# Tuning an antibody Fv against a Shewanella DUF2835 protein

The target was a DUF2835 domain-containing protein from Shewanella: MEFYFSLRVSYDDFLPYYQGTVSKVLVKDAQGRELLINGRYFRPFVNSLGVNGNFKLSLDGQGNFVLLELV

The starting Fv, numbered sequentially along each chain: VH: EVQLVQSGAEVKKPGASVKVSCKASGYSITRGFSHWVRQAPGQGLEWIGGIFVGIGKSFYRRKFQGRVTMTADTSTSTVYMELSSLRSEDTAVYYCARESLAVLAMIYWGQGTLVTVSS VL: DVQVTQSPSSLSASVGDRVTITCRSSESSDEDDDDDFLSWYLHKPGKAPQLLIYEASKRASGVPDRFSGSGSGTDFTLTISSLQPEDFATYYCQQDYSNTFTFGQGTKVEIK

Co-folded model of the target and the binder:
């Protein structure tokens, strides 16, 4: 199962996920479907400008995380 | 293929510093978290800290705060750990390790660097 | 700091035995207890550690299916369903909490 979304979060706004005070990021696709994703999965994509990009999330048949990619 | 290759063994006197390198190939060190872990003789694994190269932030286990510095050189794909004010208790094998995009755990490990601190 | 405690500290077992190691942490890795960023490693003298299990129950690539992880929140278990000669090693759990990564003290599995 694939879920496409955009995320535009500044470094300061994303920092709480790395500090452990907030664990989940709410994302929404173009059809308005919402998903909570653990902020830790964004670790590979964070830079000094925060987390910014268009993403493809791949889930297995049980809804478990498989891979997150920039598209 | 991802590889982490560490610098060679070091012998130091108490009070000195040591800087261990970890050269990465097969991935960008600016993505994800690079860790340093050690094992002293007869002891368990001990996380020292890690660096998010992409944001320039390091996180250290409290016990090492003030004695450890982690840095990176993106042009050589290398992360470093420097431990200062060495004591005999710092004698250990030091490992670098890192996560992958899909596995947020220490899936890739360097070969280890023996650091011996003796008077 | 998060405290991570394994039990037992050591055990003796025979090839073919079922082995169970427990891990307890003082904090959940996730504020909601939905996700468990708890990993298990195998470590032999002279070699780098090897990841066995991540996210409590996911087996790393190339790890035999006799290794399984279970548990949630603060209590976790590694099970080896039928111990093999190559499984005599020290096993560590490790929790990811707030960019702090804490290993348990280890469990040494020895041949009986």

Nothing here was measured; structures and outcomes alike are computed predictions.

## The light chain's first and third loops

The first candidate combined light D32Y and light Y97P. The aspartate had grazed target S23 and K24, and the tyrosine target R40. The pair was predicted to leave the antibody less able to bind. Light Y32 settled against target G20 and T21, but its neighbours lost hydrogen bonds to target R40 and N38 and a salt bridge to K24, probably a poor trade.

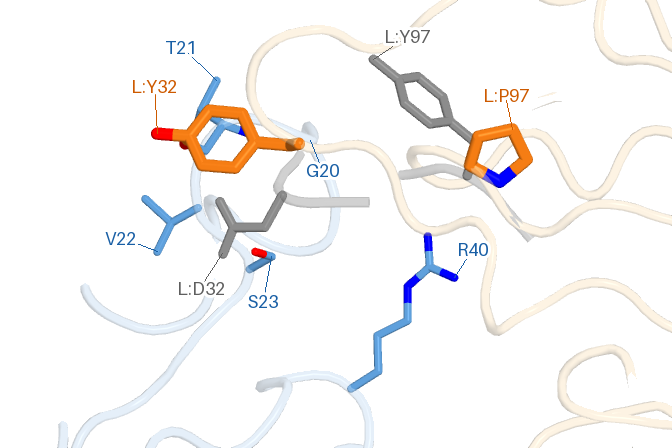
Light D32Y and Y97P near target G20, T21 and R40, with the old binder overlaid on the new pose, old side chains gray, new ones orange and target residues blue. In every panel, a dashed line is a polar contact in that particular model; some don't hold up in repeat predictions, and the text doesn't count them.

Light Y97Q changed only the tyrosine that brushed target R40. Next to the current lead, still the starting Fv, it was modelled to bind equally well and was not kept. Glutamine made similarly faint contact, suggesting that the ring contributed little.

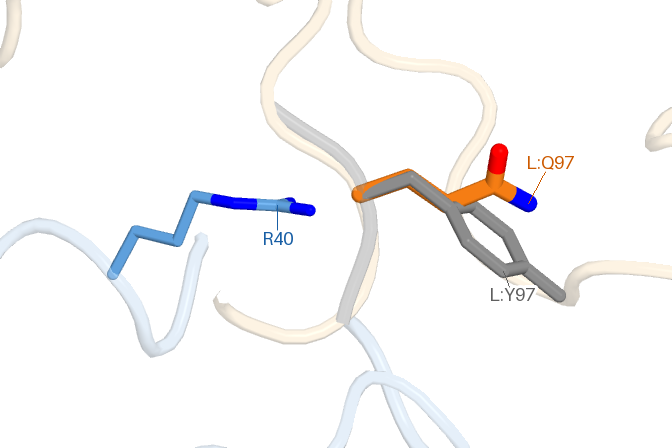
Light Y97Q beside target R40.

## The heavy loops along target P44 to S48

Heavy F33L came with heavy L101I. The phenylalanine had no steady target contact, while the leucine rested on target P44. The sequence containing both was predicted to bind more tightly and became the current lead. Heavy L33 also lacked steady contact, and heavy I101 only skimmed target P44, F45, L67 and L68. These contacts did not explain the gain, and neither mutation was tested alone.

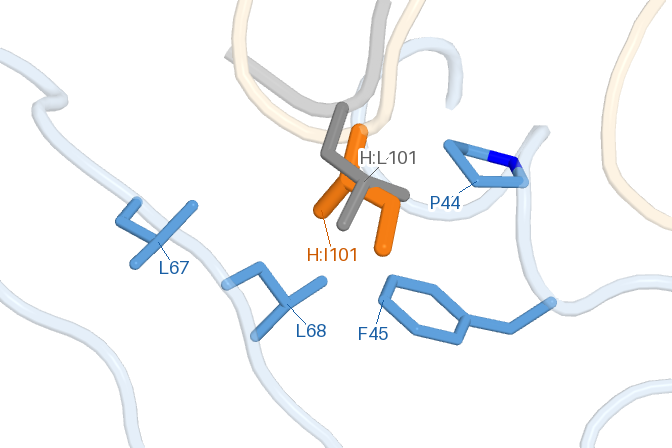
Heavy L101I among target P44, F45, L67 and L68.

Heavy G54R replaced a glycine whose backbone hydrogen-bonded to that of target S48. Versus the current lead, it was expected to bind worse. Arginine lay against target N47, but the bond was gone. Glycine allows backbone shapes that other residues resist, and this loop may have needed one.

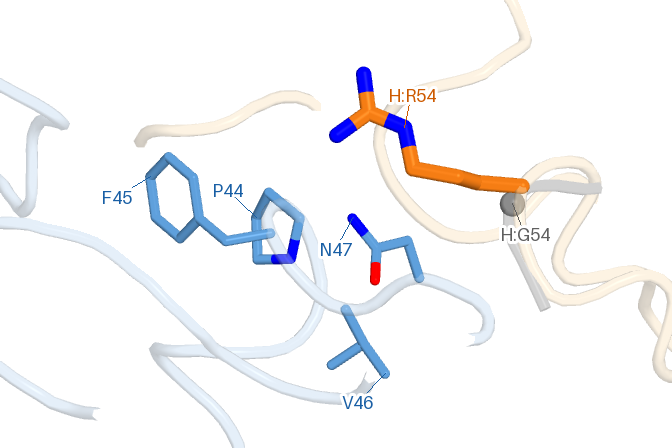
Heavy G54R near target V46 and N47.

## Around target R40, Y41, R43 and Y11

The next candidate carried light D30S and light D96Y. Light D30 had hydrogen-bonded to target S23 and N38, while light D96 formed salt bridges with target R40 and R43 and a backbone hydrogen bond to R40. The pair was a large predicted loss for binding. The antibody could not be placed reliably, so its new contacts were unknown, but removing an acid that served two arginines was a plausible cause.

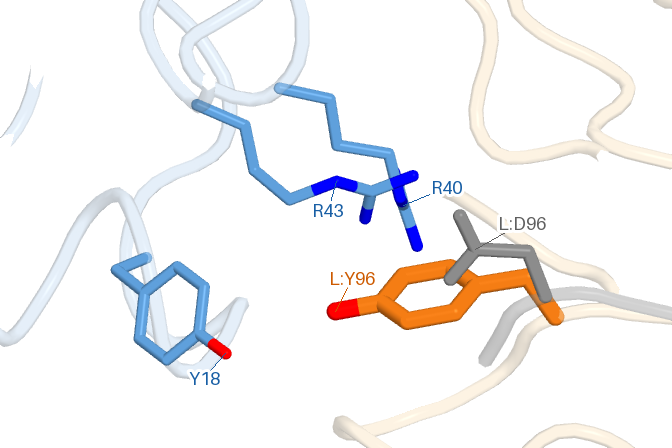
Light D96Y, overlaid on the earlier design's pose, near target Y18, R40 and R43.

Heavy L104T altered a leucine nestled against target R40, Y41 and P44. I'd call it a loser for predicted binding. Threonine stayed against Y41 and made a backbone hydrogen bond to R40, but gave up the packing with R40 and P44. The shorter, more polar side chain probably filled this space less well.

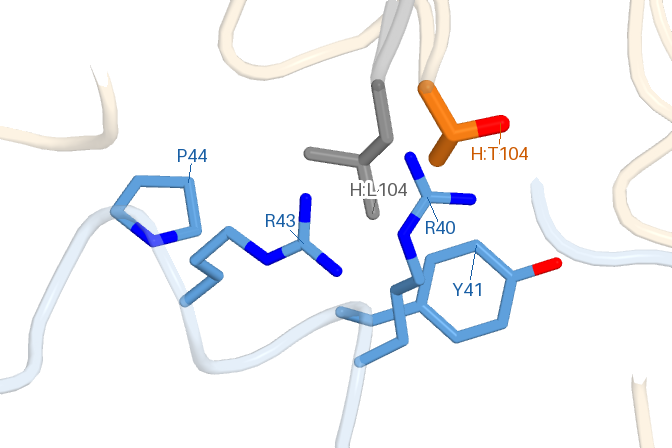
Heavy L104T with target R40, Y41, R43 and P44.

Heavy K57F and heavy S100I replaced residues in glancing contact with target Y11 and P44, respectively. This variant was expected to be less able to bind. The phenylalanine merely brushed target Y11, Y18 and Q19, and the isoleucine found no steady partner. Heavy F59 also came away from target Y18, and light S98 lost its hydrogen bond to target Q19, so the added bulk may have unsettled the fit.

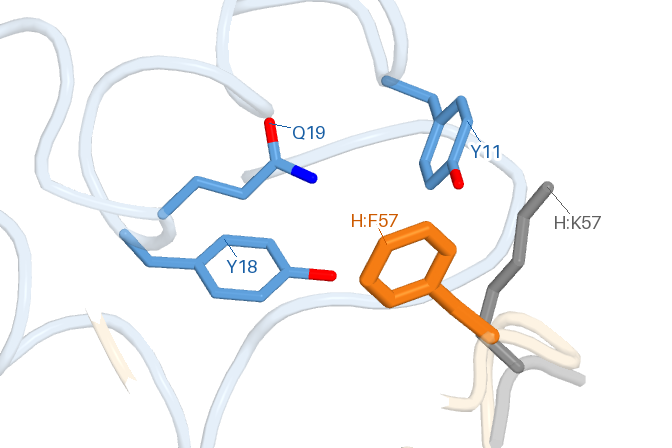
Heavy K57F near target Y11, Y18 and Q19.

Heavy E99R was paired with light E55Y. The heavy glutamate had formed a salt bridge with target R43, while the light one leaned on target Y41 and hydrogen-bonded to it. Next to the current lead, the variant was predicted to bind far worse. No trustworthy pose emerged. An arginine facing target R43 would likely be repelled, though either mutation could have contributed.

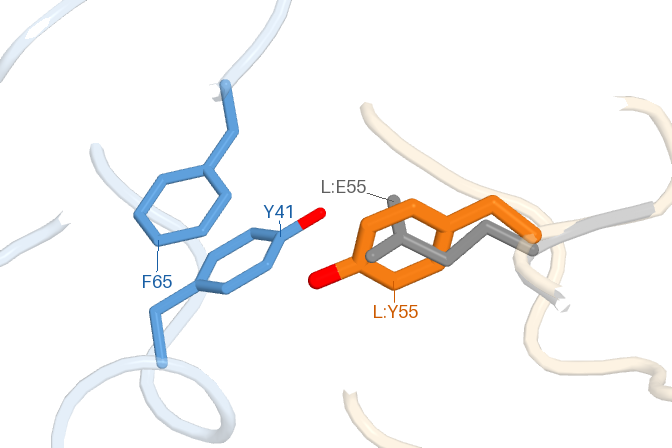
Light E55Y, overlaid on the earlier design's pose, near target Y41 and F65.

## The light loops by target Q19 to K24 and R43

Light S98G removed a serine that hydrogen-bonded to the backbone of target Q19. The sequence containing it was computed to bind more tightly and became the current lead. Glycine made a backbone hydrogen bond to target R43 instead, while light D30 lost its bond to target S23. Extra backbone freedom may have let the loop sit more comfortably.

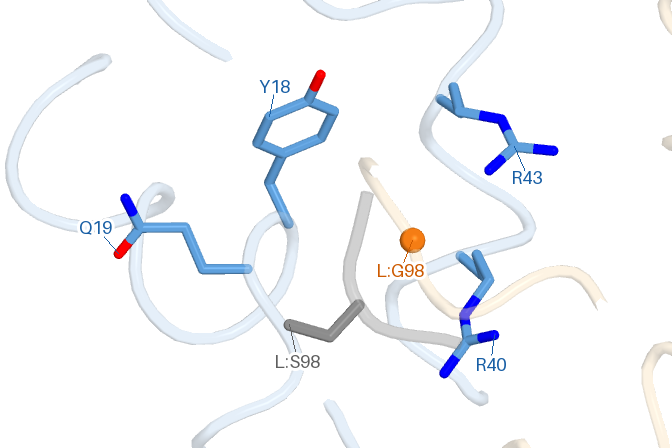
Light S98G with target Y18, Q19, R40 and R43.

Light E31I changed a glutamate that scarcely reached target T21. Versus the current lead, it was predicted to bind better and was carried forward. Isoleucine fitted against target T21 and S23, and light D34 gained packing with target K24. Either the added contact or the removal of a charge from this very acidic loop could have helped.

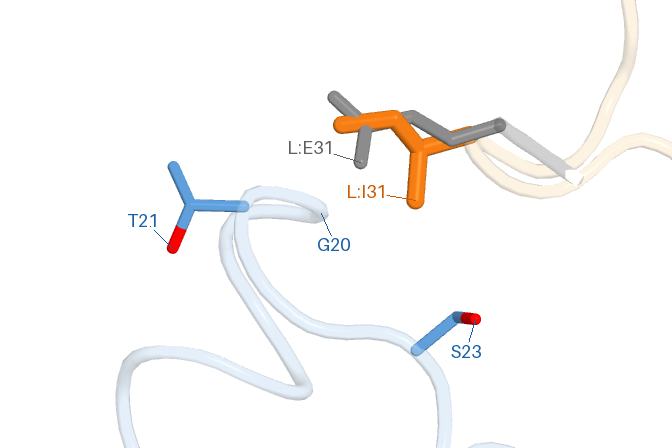
Light E31I beside target G20, T21 and S23.

Light F101W enlarged a ring that only grazed target R43. It was a modelled loss for binding. Tryptophan made no firmer contact, while heavy K57 lost its packing with target Y11 and light G98 its bond to target R43. The larger ring perhaps nudged nearby loops out of position.

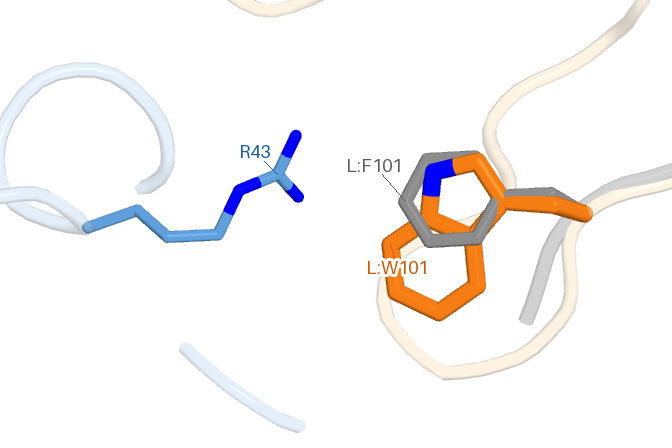
Light F101W near target R43.

## Across both chains, from target Y11 to V46

Heavy K57W came with heavy L104I. In the current lead, the lysine lay against target Y11 and the leucine against target R40, Y41 and P44. I'd call the pair a big loser for predicted binding. Tryptophan hydrogen-bonded to Y11 and covered target Y11, L15 and Y18, but isoleucine kept only P44. The backbone bonds from heavy G54 to target S48 and light G98 to target R43 also vanished. Like threonine, isoleucine branches close to the backbone and may have suited this spot poorly, although the tryptophan could have shared the blame.

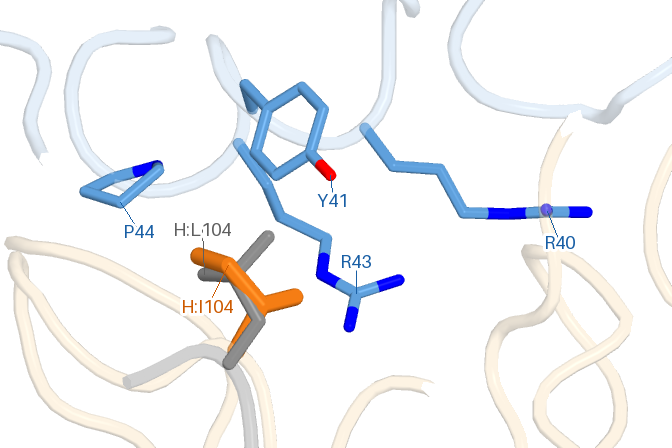
Heavy L104I with target R40, Y41, R43 and P44.

Light Y97N revisited the tyrosine at the fringe of target R40. It was predicted to leave the antibody just as able to bind and was set aside. Asparagine skimmed target Q19 and R40. Light G98 lost its bond to target R43 at no evident cost, suggesting that this bond alone did not explain glycine's benefit.

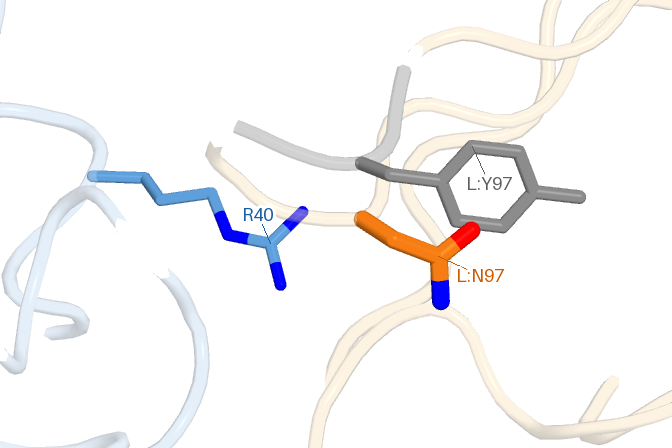
Light Y97N beside target R40.

Light I31N replaced the isoleucine resting on target T21 and S23. Next to the current lead, it was modelled to bind about equally well, so isoleucine stayed. Asparagine only brushed T21, while light D32 gained a salt bridge to target K24 and light D34 lost its packing there. The earlier gain therefore probably owed more to removing glutamate than to adding hydrophobic contact.

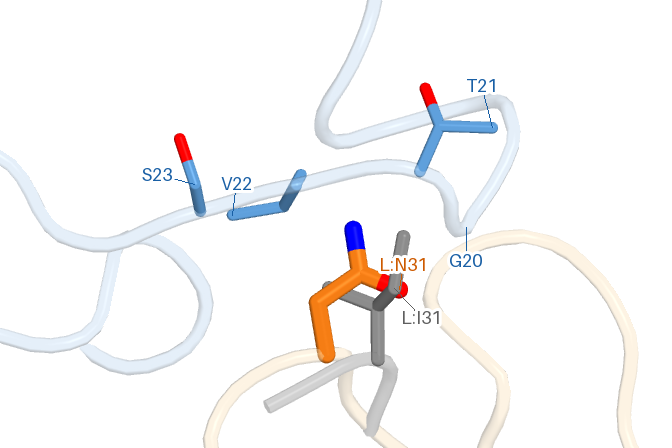
Light I31N near target T21 and S23.

Heavy F52V shrank a phenylalanine that spanned target Y18, R43 and V46. The sequence containing it was predicted to bind more loosely. Valine touched only Y18, apparently too short to bridge all three.

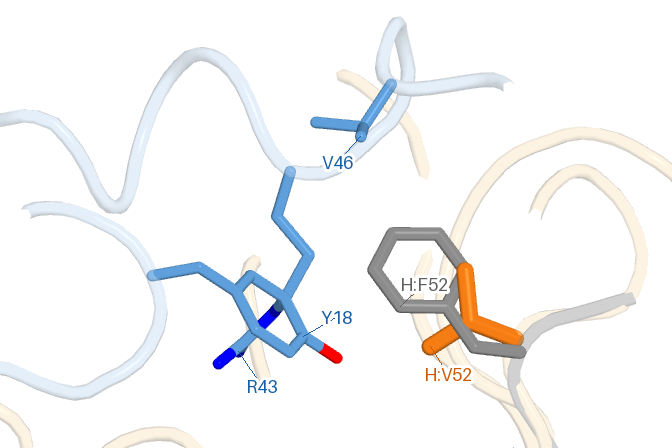
Heavy F52V with target Y18, R43 and V46.

## The whole interface

The best design carried heavy F33L, heavy L101I, light E31I and light S98G: VH: EVQLVQSGAEVKKPGASVKVSCKASGYSITRGLSHWVRQAPGQGLEWIGGIFVGIGKSFYRRKFQGRVTMTADTSTSTVYMELSSLRSEDTAVYYCARESIAVLAMIYWGQGTLVTVSS VL: DVQVTQSPSSLSASVGDRVTITCRSSESSDIDDDDDFLSWYLHKPGKAPQLLIYEASKRASGVPDRFSGSGSGTDFTLTISSLQPEDFATYYCQQDYGNTFTFGQGTKVEIK

It was predicted to bind far better than the starting Fv, with moderate confidence in the modelled interface. In this complex, heavy L33 rested against target R43, and heavy I101 against target P44 and L67.

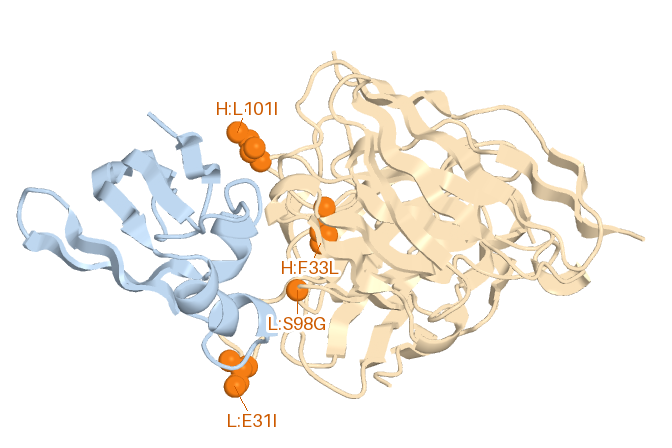
The final complex, with the target pale blue, the binder pale orange and side chains that differ from the start as orange spheres.

The predictions favor acids facing the target's positive charges: light D96 at target R40 and R43, heavy E99 at R43, and light D30 near R40 and N38. Light E55 adds a hydrogen bond to target Y41. These four were only changed in pairs, so their individual worth is uncertain. Light D34 and D35 meet target K24 but were never varied.

For packing, the predictions favor leucine at heavy 104 and a large ring at heavy 52, with leucine and isoleucine as a pair at heavy 33 and 101. Glycine suits heavy 54 and light 98, an uncharged residue suits light 31, and light 97 accepts tyrosine, glutamine or asparagine.

They argue against stripping the central acids, putting threonine at heavy 104, or adding bulk at heavy 54 or light 101. Aromatics at heavy 57 and isoleucine at heavy 104 also warrant caution, though they appeared only in double mutants. New contacts rarely paid off in these models when several established ones were lost.